A minibinder against excinuclease ABC subunit C

The surface this binder covers is mostly helical, with leucine, isoleucine and methionine side chains lying among charged and polar ones. It belongs to excinuclease ABC subunit C from Cytophagales, and the sequence used may be a single domain of that protein. The binder is a minibinder of 91 residues.

Target sequence: MPYSVYILFSPSLKKFYKGHTSDIEKRMQYHNGGHEDFTRKGIPWTLCWHTTKATKGEAMKLEMKLKNLTNKRLIDLMLKYHEDLTTEGQEIISGLMTSWPA

Starting binder: MSDEDDASDFEDEEDLEDDSLDEPLEFVRRFYRLNQKVLDRRFKESGMSEEDFIKYRKQLARQYERKLVEVKRNYYKRKREKGDDDDDDDQ

Computed backbone of the complex, before any changes:
Amino acid sequence: MPYSVYILFSPSLKKFYKGHTSDIEKRMQYHNGGHEDFTRKGIPWTLCWHTTKATKGEAMKLEMKLKNLTNKRLIDLMLKYHEDLTTEGQEIISGLMTSWPA
Amino acid sequence: MSDEDDASDFEDEEDLEDDSLDEPLEFVRRFYRLNQKVLDRRFKESGMSEEDFIKYRKQLARQYERKLVEVKRNYYKRKREKGDDDDDDDQ
Repeated sequence: MPYSVYILFSPSLKKFYKGHTSDIEKRMQYHNGGHEDFTRKGIPWTLCWHTTKATKGEAMKLEMKLKNLTNKRLIDLMLKYHEDLTTEGQEIISGLMTSWPA
Repeated sequence: MSDEDDASDFEDEEDLEDDSLDEPLEFVRRFYRLNQKVLDRRFKESGMSEEDFIKYRKQLARQYERKLVEVKRNYYKRKREKGDDDDDDDQ
């Protein structure tokens, strides 16, 4: 059973959220349905980036590393692995970088 | 594209300040390529005129060139301020 490791973005909070799941669509509905206290105030969450791992252990290891990255390094990672960006993620990253101080 | 552990190795670099020029330049290049891709998609999917598309691609290229200059300038400024003024060019 493949596991997804994912990065969400909240436009209202301008924050990223990282997780893993065996069912990305169900997990997105859960977050955007307001069922998780931590993510509820940032609805709607947009899926920016995701990849699959063969095992839960690999997915958990990657998730833990994503959670330890600064926002700058997280964006660096998504740019490096741009094939795993969703279309919405591409738009978000493009917009965020143009709004940062040069 | 997918390396087994590339994403997992970024933490080690956080503890050791990365003072290389290569990583900031690669960031700017990747960002530029992403923005080109986004602009190209908008041109294909919106009613953007060819004139506007050419204009925006030129603007993007100019921003990229300015960012490259800025990254190089900041790199060499940090090298001098990091207290190594006394040794870099003596050879």

At the outset, the binder's second helix lays F27, F31 and L34 over a patch formed by target L79, I93 and M97, while its R41 and R42 pair with target E91. The acidic first helix reaches target R73 and K80, and the third helix meets target A102. However plausible they seem, all structures and binding effects here are computed, not measured. Each variant makes substitutions in the incumbent, the best binder so far.

What does D19→Y do, in the loop after the first helix? Predicted affinity decreases sharply. Neither aspartate nor tyrosine has a steady partner here, but the binder shifts, its F10 leaving target L77 and its R41 leaving target T87. Direct contacts do not explain the loss.

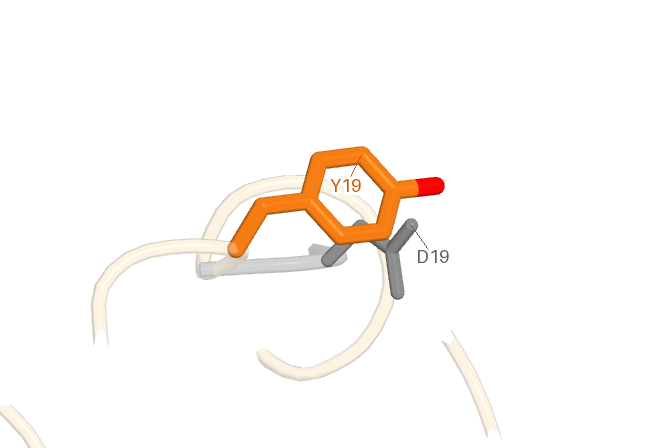
D19→Y, with the old binder laid onto the new pose: old side chain gray, new one orange, and no target residue (blue in other close-ups) near enough to draw. The close-ups each come from a single predicted structure, whose polar contacts are dashed; only those that persist from model to model count as bonds in the text.

How does V38→I fare in the second helix? The modelled interface deteriorates. Valine rests against target Q90 and S94, whereas isoleucine meets Q90 and E91, and binder R30 ends up near the like charge of target K80. There may be little room for an extra carbon.

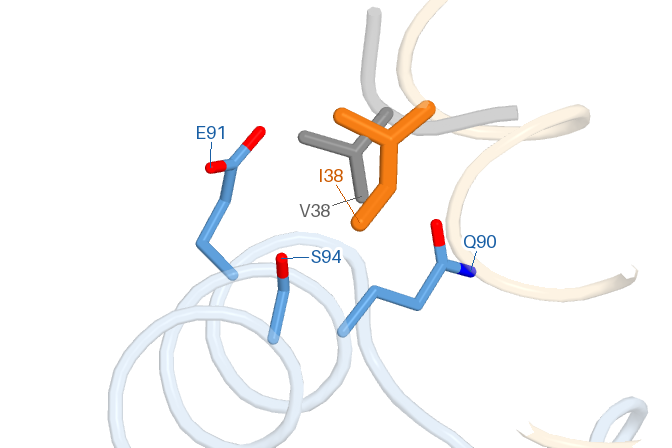
V38→I beside target Q90, E91 and S94.

What about D15→N + D19→Y + E70→K, in the loop and third helix? The modelled interaction gets much weaker. Of the original residues, only E70 even grazes the target, at A102, yet the variant cannot be placed reliably. D19→Y, already harmful alone, may be enough to account for this.

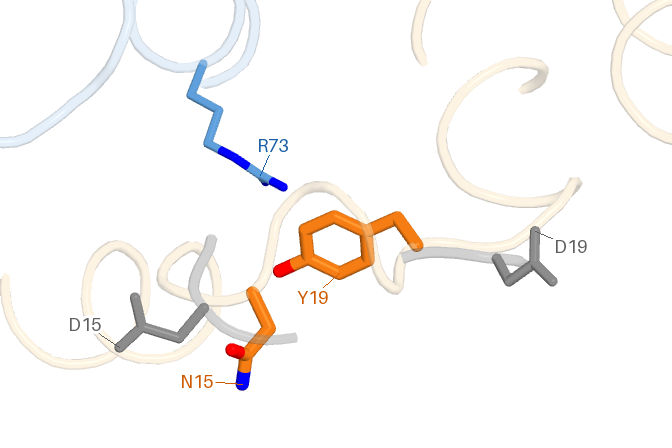
D19→Y and D15→N laid onto the earlier pose, with target R73.

Where does E70→F, in the third helix, lead? Predicted affinity decreases. Glutamate brushes target A102, while phenylalanine finds no lasting partner and the binder moves. An aromatic ring probably offers little without a surface to cover.

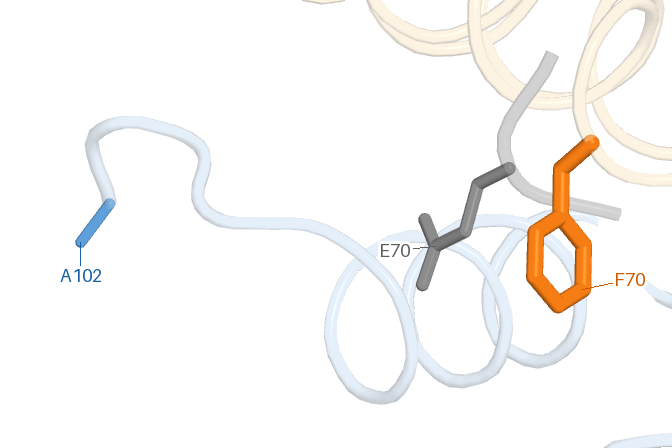
E70→F with target A102.

What happens with V38→M in the second helix? The modelled interface deteriorates badly. Valine's seat against target Q90 and S94 gives way to an uncertain binding arrangement. Together with the isoleucine result, this suggests a preference for a compact side chain.

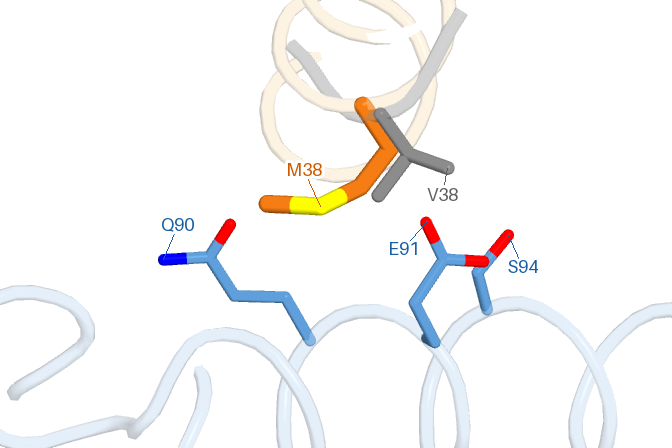
V38→M laid onto the earlier pose, with target Q90, E91 and S94.

And E14→F, in the first helix? Predicted affinity is about the same. A salt bridge to target R73 is exchanged for hydrophobic contact with target L77, and the two may roughly balance. The starting design remains the incumbent.

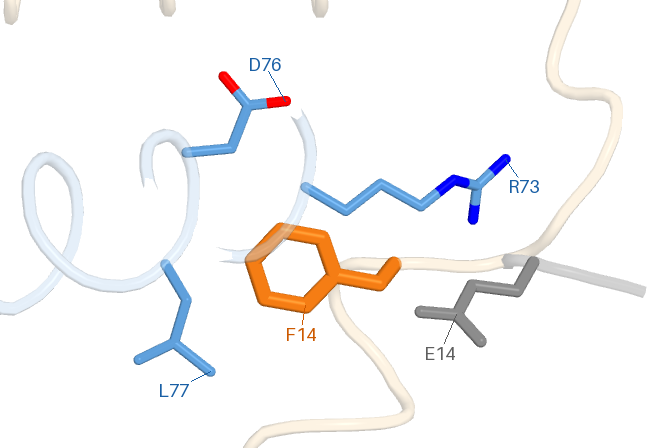
E14→F with target R73, D76 and L77, the old binder laid onto the new pose.

How does the first helix take D6→E + E11→D + E13→R? The modelled interaction hardly changes. Binder D6 gives up a salt bridge to target K80 and a hydrogen bond to target Y81, and none of the new residues holds a steady contact. Those polar links appear dispensable.

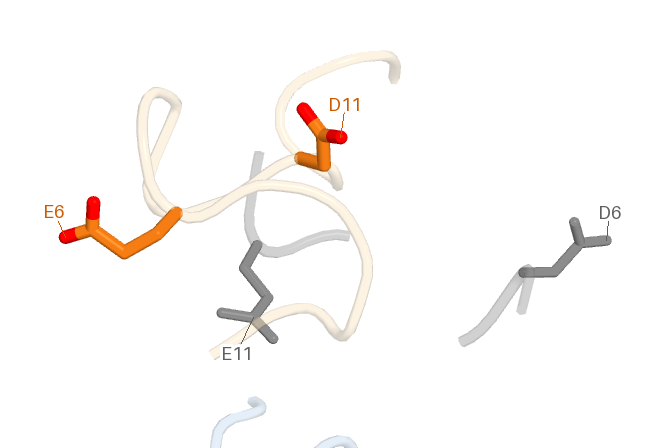
D6→E and E11→D, the old binder laid onto the new pose, with no target residue close enough to show.

What comes of F10→L + F31→W + N35→G, across the first two helices? The modelled interface holds about level. Binder position 10 releases target L69 and L77, tryptophan keeps target M97 but not L79, and glycine loses the hydrogen bond to target S94. New packing by binder L34 and V38 may compensate.

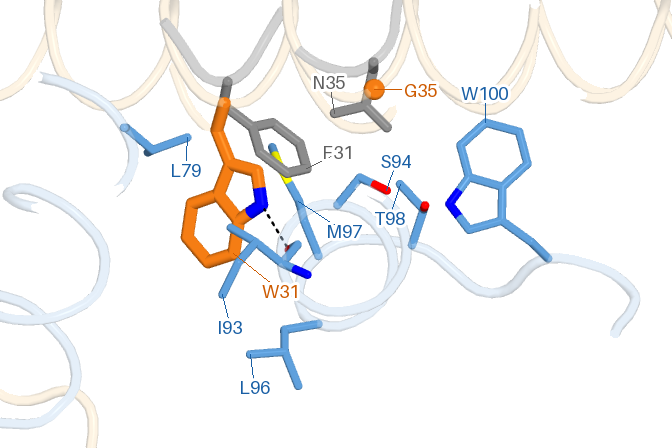
F31→W and N35→G among target L79, S94, M97 and W100.

What follows from D15→N + P24→L + F27→T, in the loop and second helix? Predicted affinity increases, and this variant becomes the incumbent. Unlike the aspartate it replaces, N15 makes a backbone hydrogen bond to target R73, which also gains a salt bridge from binder D19. Threonine largely gives up phenylalanine's packing against target D76, L79 and M97, while binder position 24 stays out of steady contact. Removing a proline and a bulky ring may let the helix settle differently, but no single substitution can take the credit.

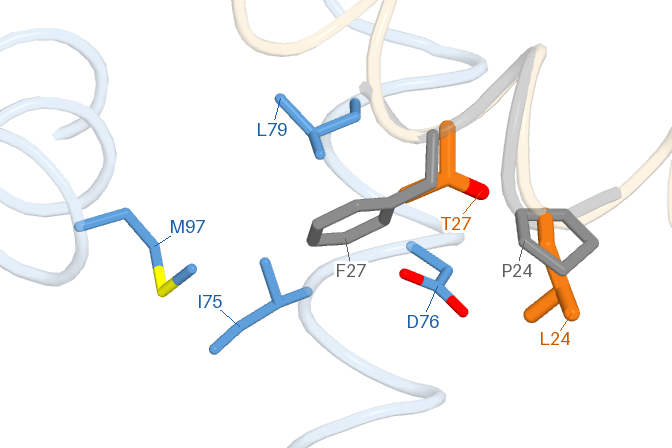
F27→T and P24→L with target I75, D76, L79 and M97.

What does N35→Q do in the second helix? The modelled interaction gets stronger, and the substitution is carried forward. Asparagine already hydrogen bonds to target S94; glutamine, one carbon longer, bonds to that serine's backbone and also packs against it. The extra reach may favor the shifted arrangement, in which binder F10 meets target L62, L77 and Y81, although binder R41 loses its salt bridge to target E91.

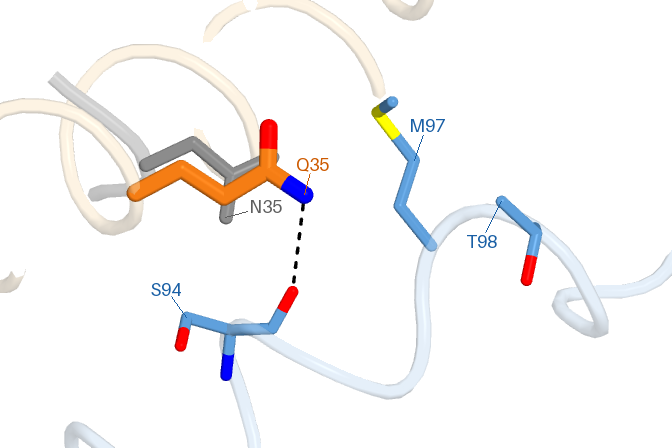
N35→Q with target S94, M97 and T98.

How does this incumbent respond to R30→N + F31→L + E70→K, in the second and third helices? The modelled interface deteriorates. Binder F31 by now nestles among target I75, L79, I93, L96, M97 and W100, of which leucine keeps only L79 and M97. Binder N30 trades contact with target K80 for a hydrogen bond to the backbone of L79, and binder position 70 stays unengaged. Poorer filling of the hydrophobic patch is a likely cause, though it is not isolated, and binder Q35 also loses its hydrogen bond.

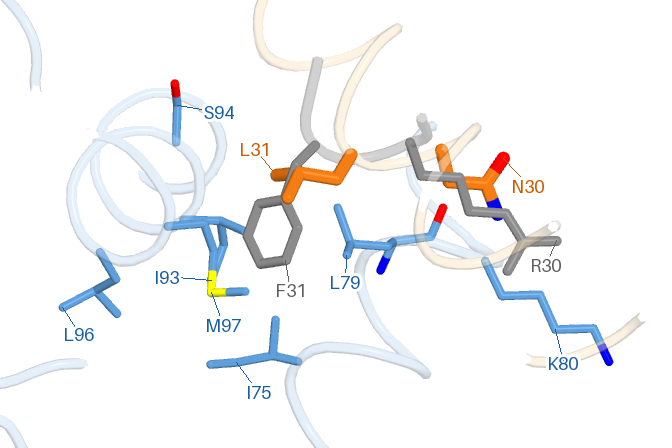
F31→L and R30→N with target I75, L79, K80, I93, L96 and M97.

What does V38→I do in the present second helix? Predicted affinity decreases steeply. Both side chains touch target Q90 and E91, but the binder shifts and its F10 leaves target L62, L77 and Y81. With local partners unchanged, the added bulk may act by displacing the helix.

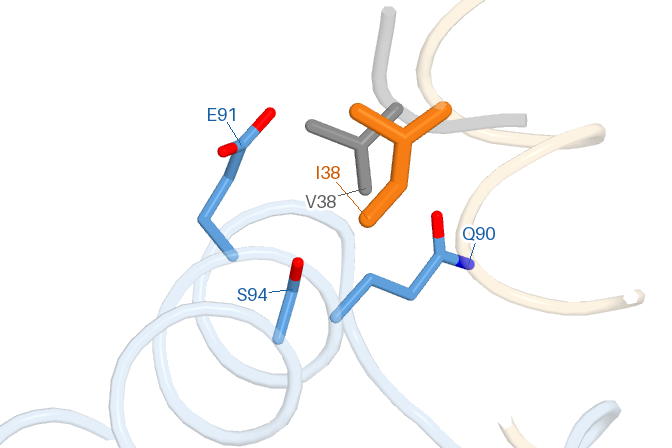
V38→I against target Q90, E91 and S94.

What about E13→M + V28→I + R41→F, in the first two helices? The modelled interaction gets far weaker. In the incumbent, E13 lies against target L69, V28 skims target M97 and W100, and R41 hydrogen bonds to target Q90. Phenylalanine's side chain cannot make that bond, but with no trustworthy placement for the variant, the cause stays open.

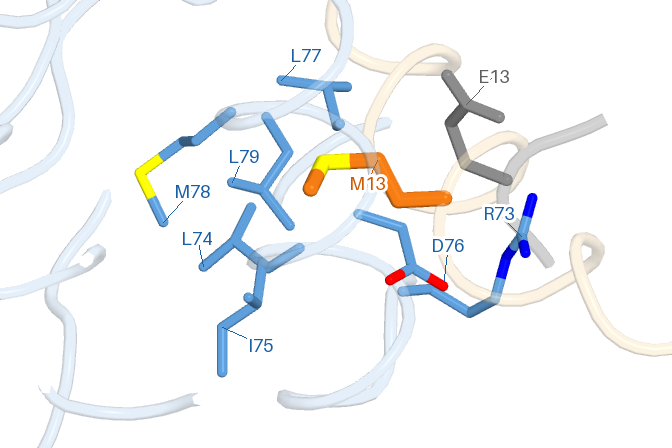
E13→M laid onto the earlier pose, with target R73 through L79.

Where do E13→P + F31→L + K67→R, one in each helix, take the design? Predicted affinity decreases. Proline lets go of target L69, and leucine again reaches only target L79 and M97. Binder K67 hydrogen bonds to the backbone of target M97, T98 and W100, a stretch that arginine merely brushes. Any of these losses could contribute.

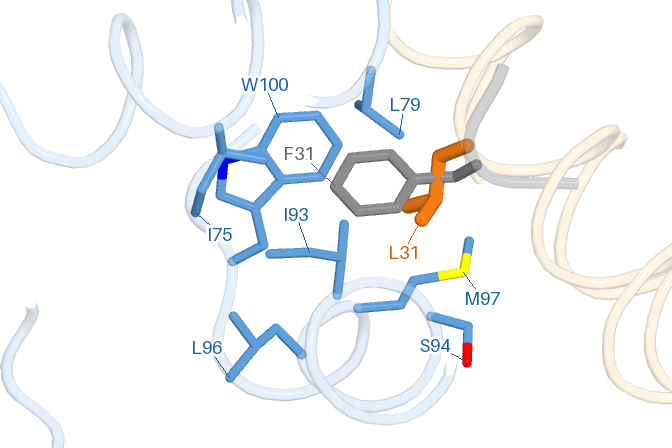
F31→L amid target I75, L79, I93, L96, M97 and W100.

What is the effect of D3→A, early in the first helix? The modelled interface is essentially as good as before. Alanine removes a contact with the like-charged target E58, while binder F10 slips from its partners. Either the effects cancel or neither matters much.

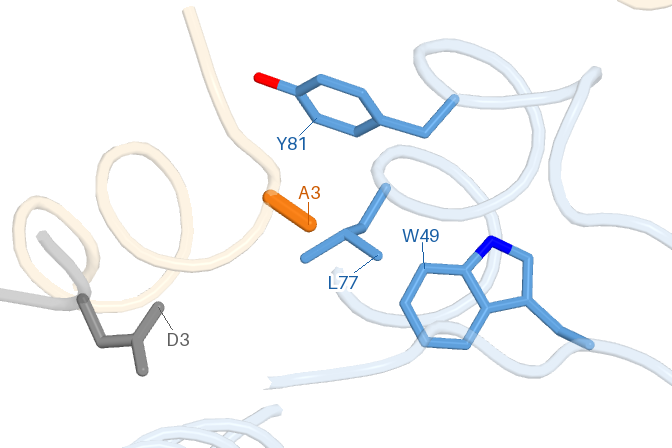
D3→A with target W49, L77 and Y81, the old binder laid onto the new pose.

And D3→E at the same spot? Predicted affinity barely moves. Glutamate keeps the charge but has no steady contact with target E58, so that apparent repulsion probably costs little.

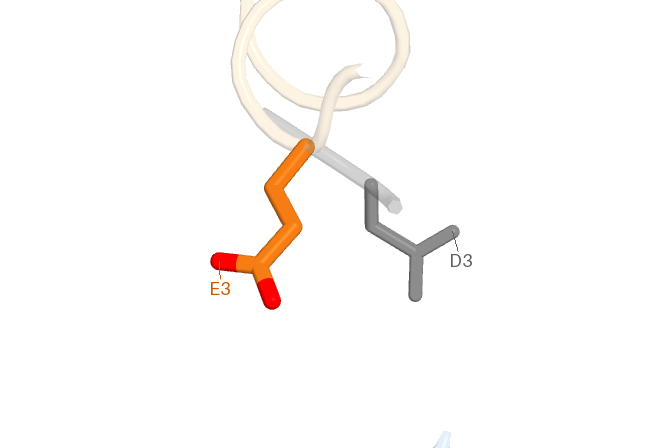
D3→E, the old binder laid onto the new pose, with no target residue in drawing range.

How does E14→A fare in the first helix? The modelled interaction stays about as strong. Glutamate now only grazes target R73, and alanine sits against target T70 as binder F10 again disengages. Since phenylalanine is also tolerated here in the starting design, the position seems permissive.

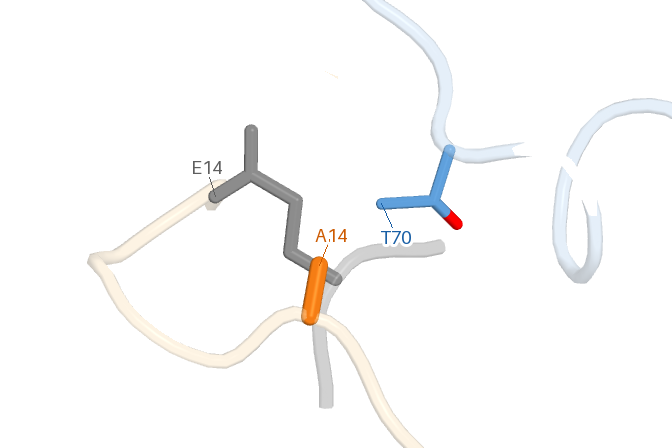
E14→A with target T70, the old binder laid onto the new pose.

What comes of A7→G + F10→I + D19→W, in the first helix and loop? The modelled interface deteriorates severely, and no dependable arrangement emerges. In the incumbent, A7 lightly touches target K65, F10 lies among target W49, L62, L77 and Y81, and D19 pairs with target R73. Glycine may loosen the helix and tryptophan cannot form the salt bridge, but the substitutions' effects cannot be separated.

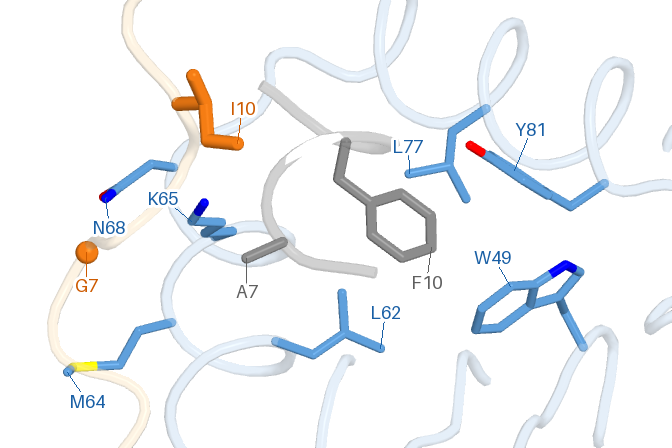
F10→I and A7→G laid onto the earlier pose, with target W49, L62, K65, L77 and Y81.

What does F10→V do on its own in the first helix? Predicted affinity is roughly unchanged. Valine keeps none of the ring's contacts with target W49, L62, L77 and Y81, while binder R41 regains its salt bridge to target E91. That may compensate, or the ring may contribute less than its snug fit suggests.

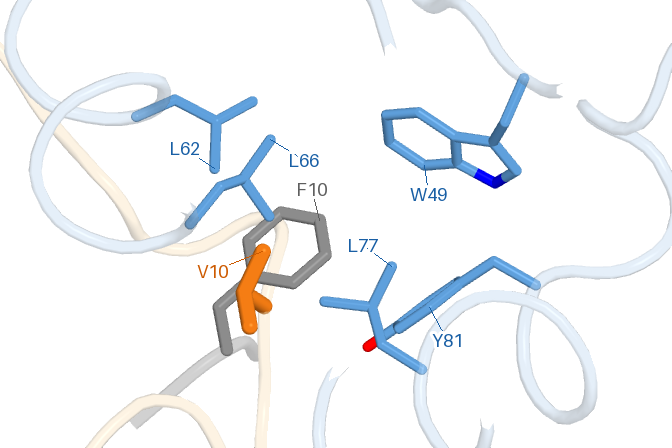
F10→V with target W49, L62, L66, L77 and Y81.

The best design overall therefore carries D15→N + P24→L + F27→T + N35→Q. Its interface is confidently predicted, and its modelled interaction is far stronger than that of the starting binder.

Final binder: MSDEDDASDFEDEENLEDDSLDELLETVRRFYRLQQKVLDRRFKESGMSEEDFIKYRKQLARQYERKLVEVKRNYYKRKREKGDDDDDDDQ

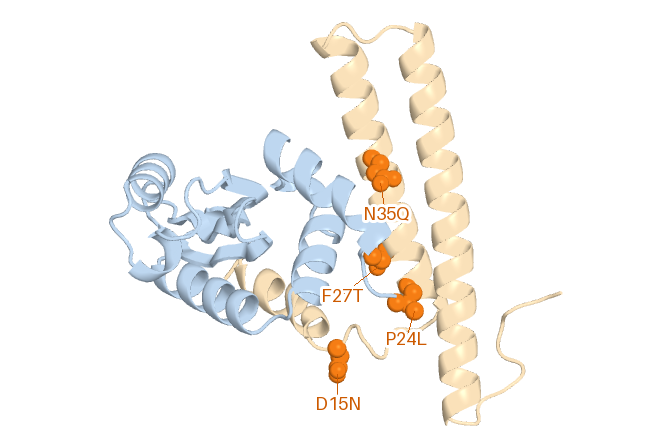
The whole final complex, with the target pale blue, the binder pale orange and the side chains that differ from the start as orange spheres.

So what does this target want? The predictions favor an interface carried by the binder's second helix, with phenylalanine at 31 filling the hydrophobic patch around target L79, I93 and M97, and L34 packed alongside. They favor glutamine at binder position 35 to reach the backbone of target S94, and a compact valine at 38 against target Q90 and E91, which also take polar contacts from binder R41 and R42. Binder N15, L24 and T27 are supported as a set. On the flanks, the predictions favor keeping binder D19 near target R73 and, less certainly, binder K67 against the target backbone around T98.

In the binder, they argue against larger side chains at 38, aromatics at 19, phenylalanine at 70 and probably leucine at 31, which appears only in combinations. The first helix accepts many substitutions with little predicted gain or loss, even where its contacts look convincing.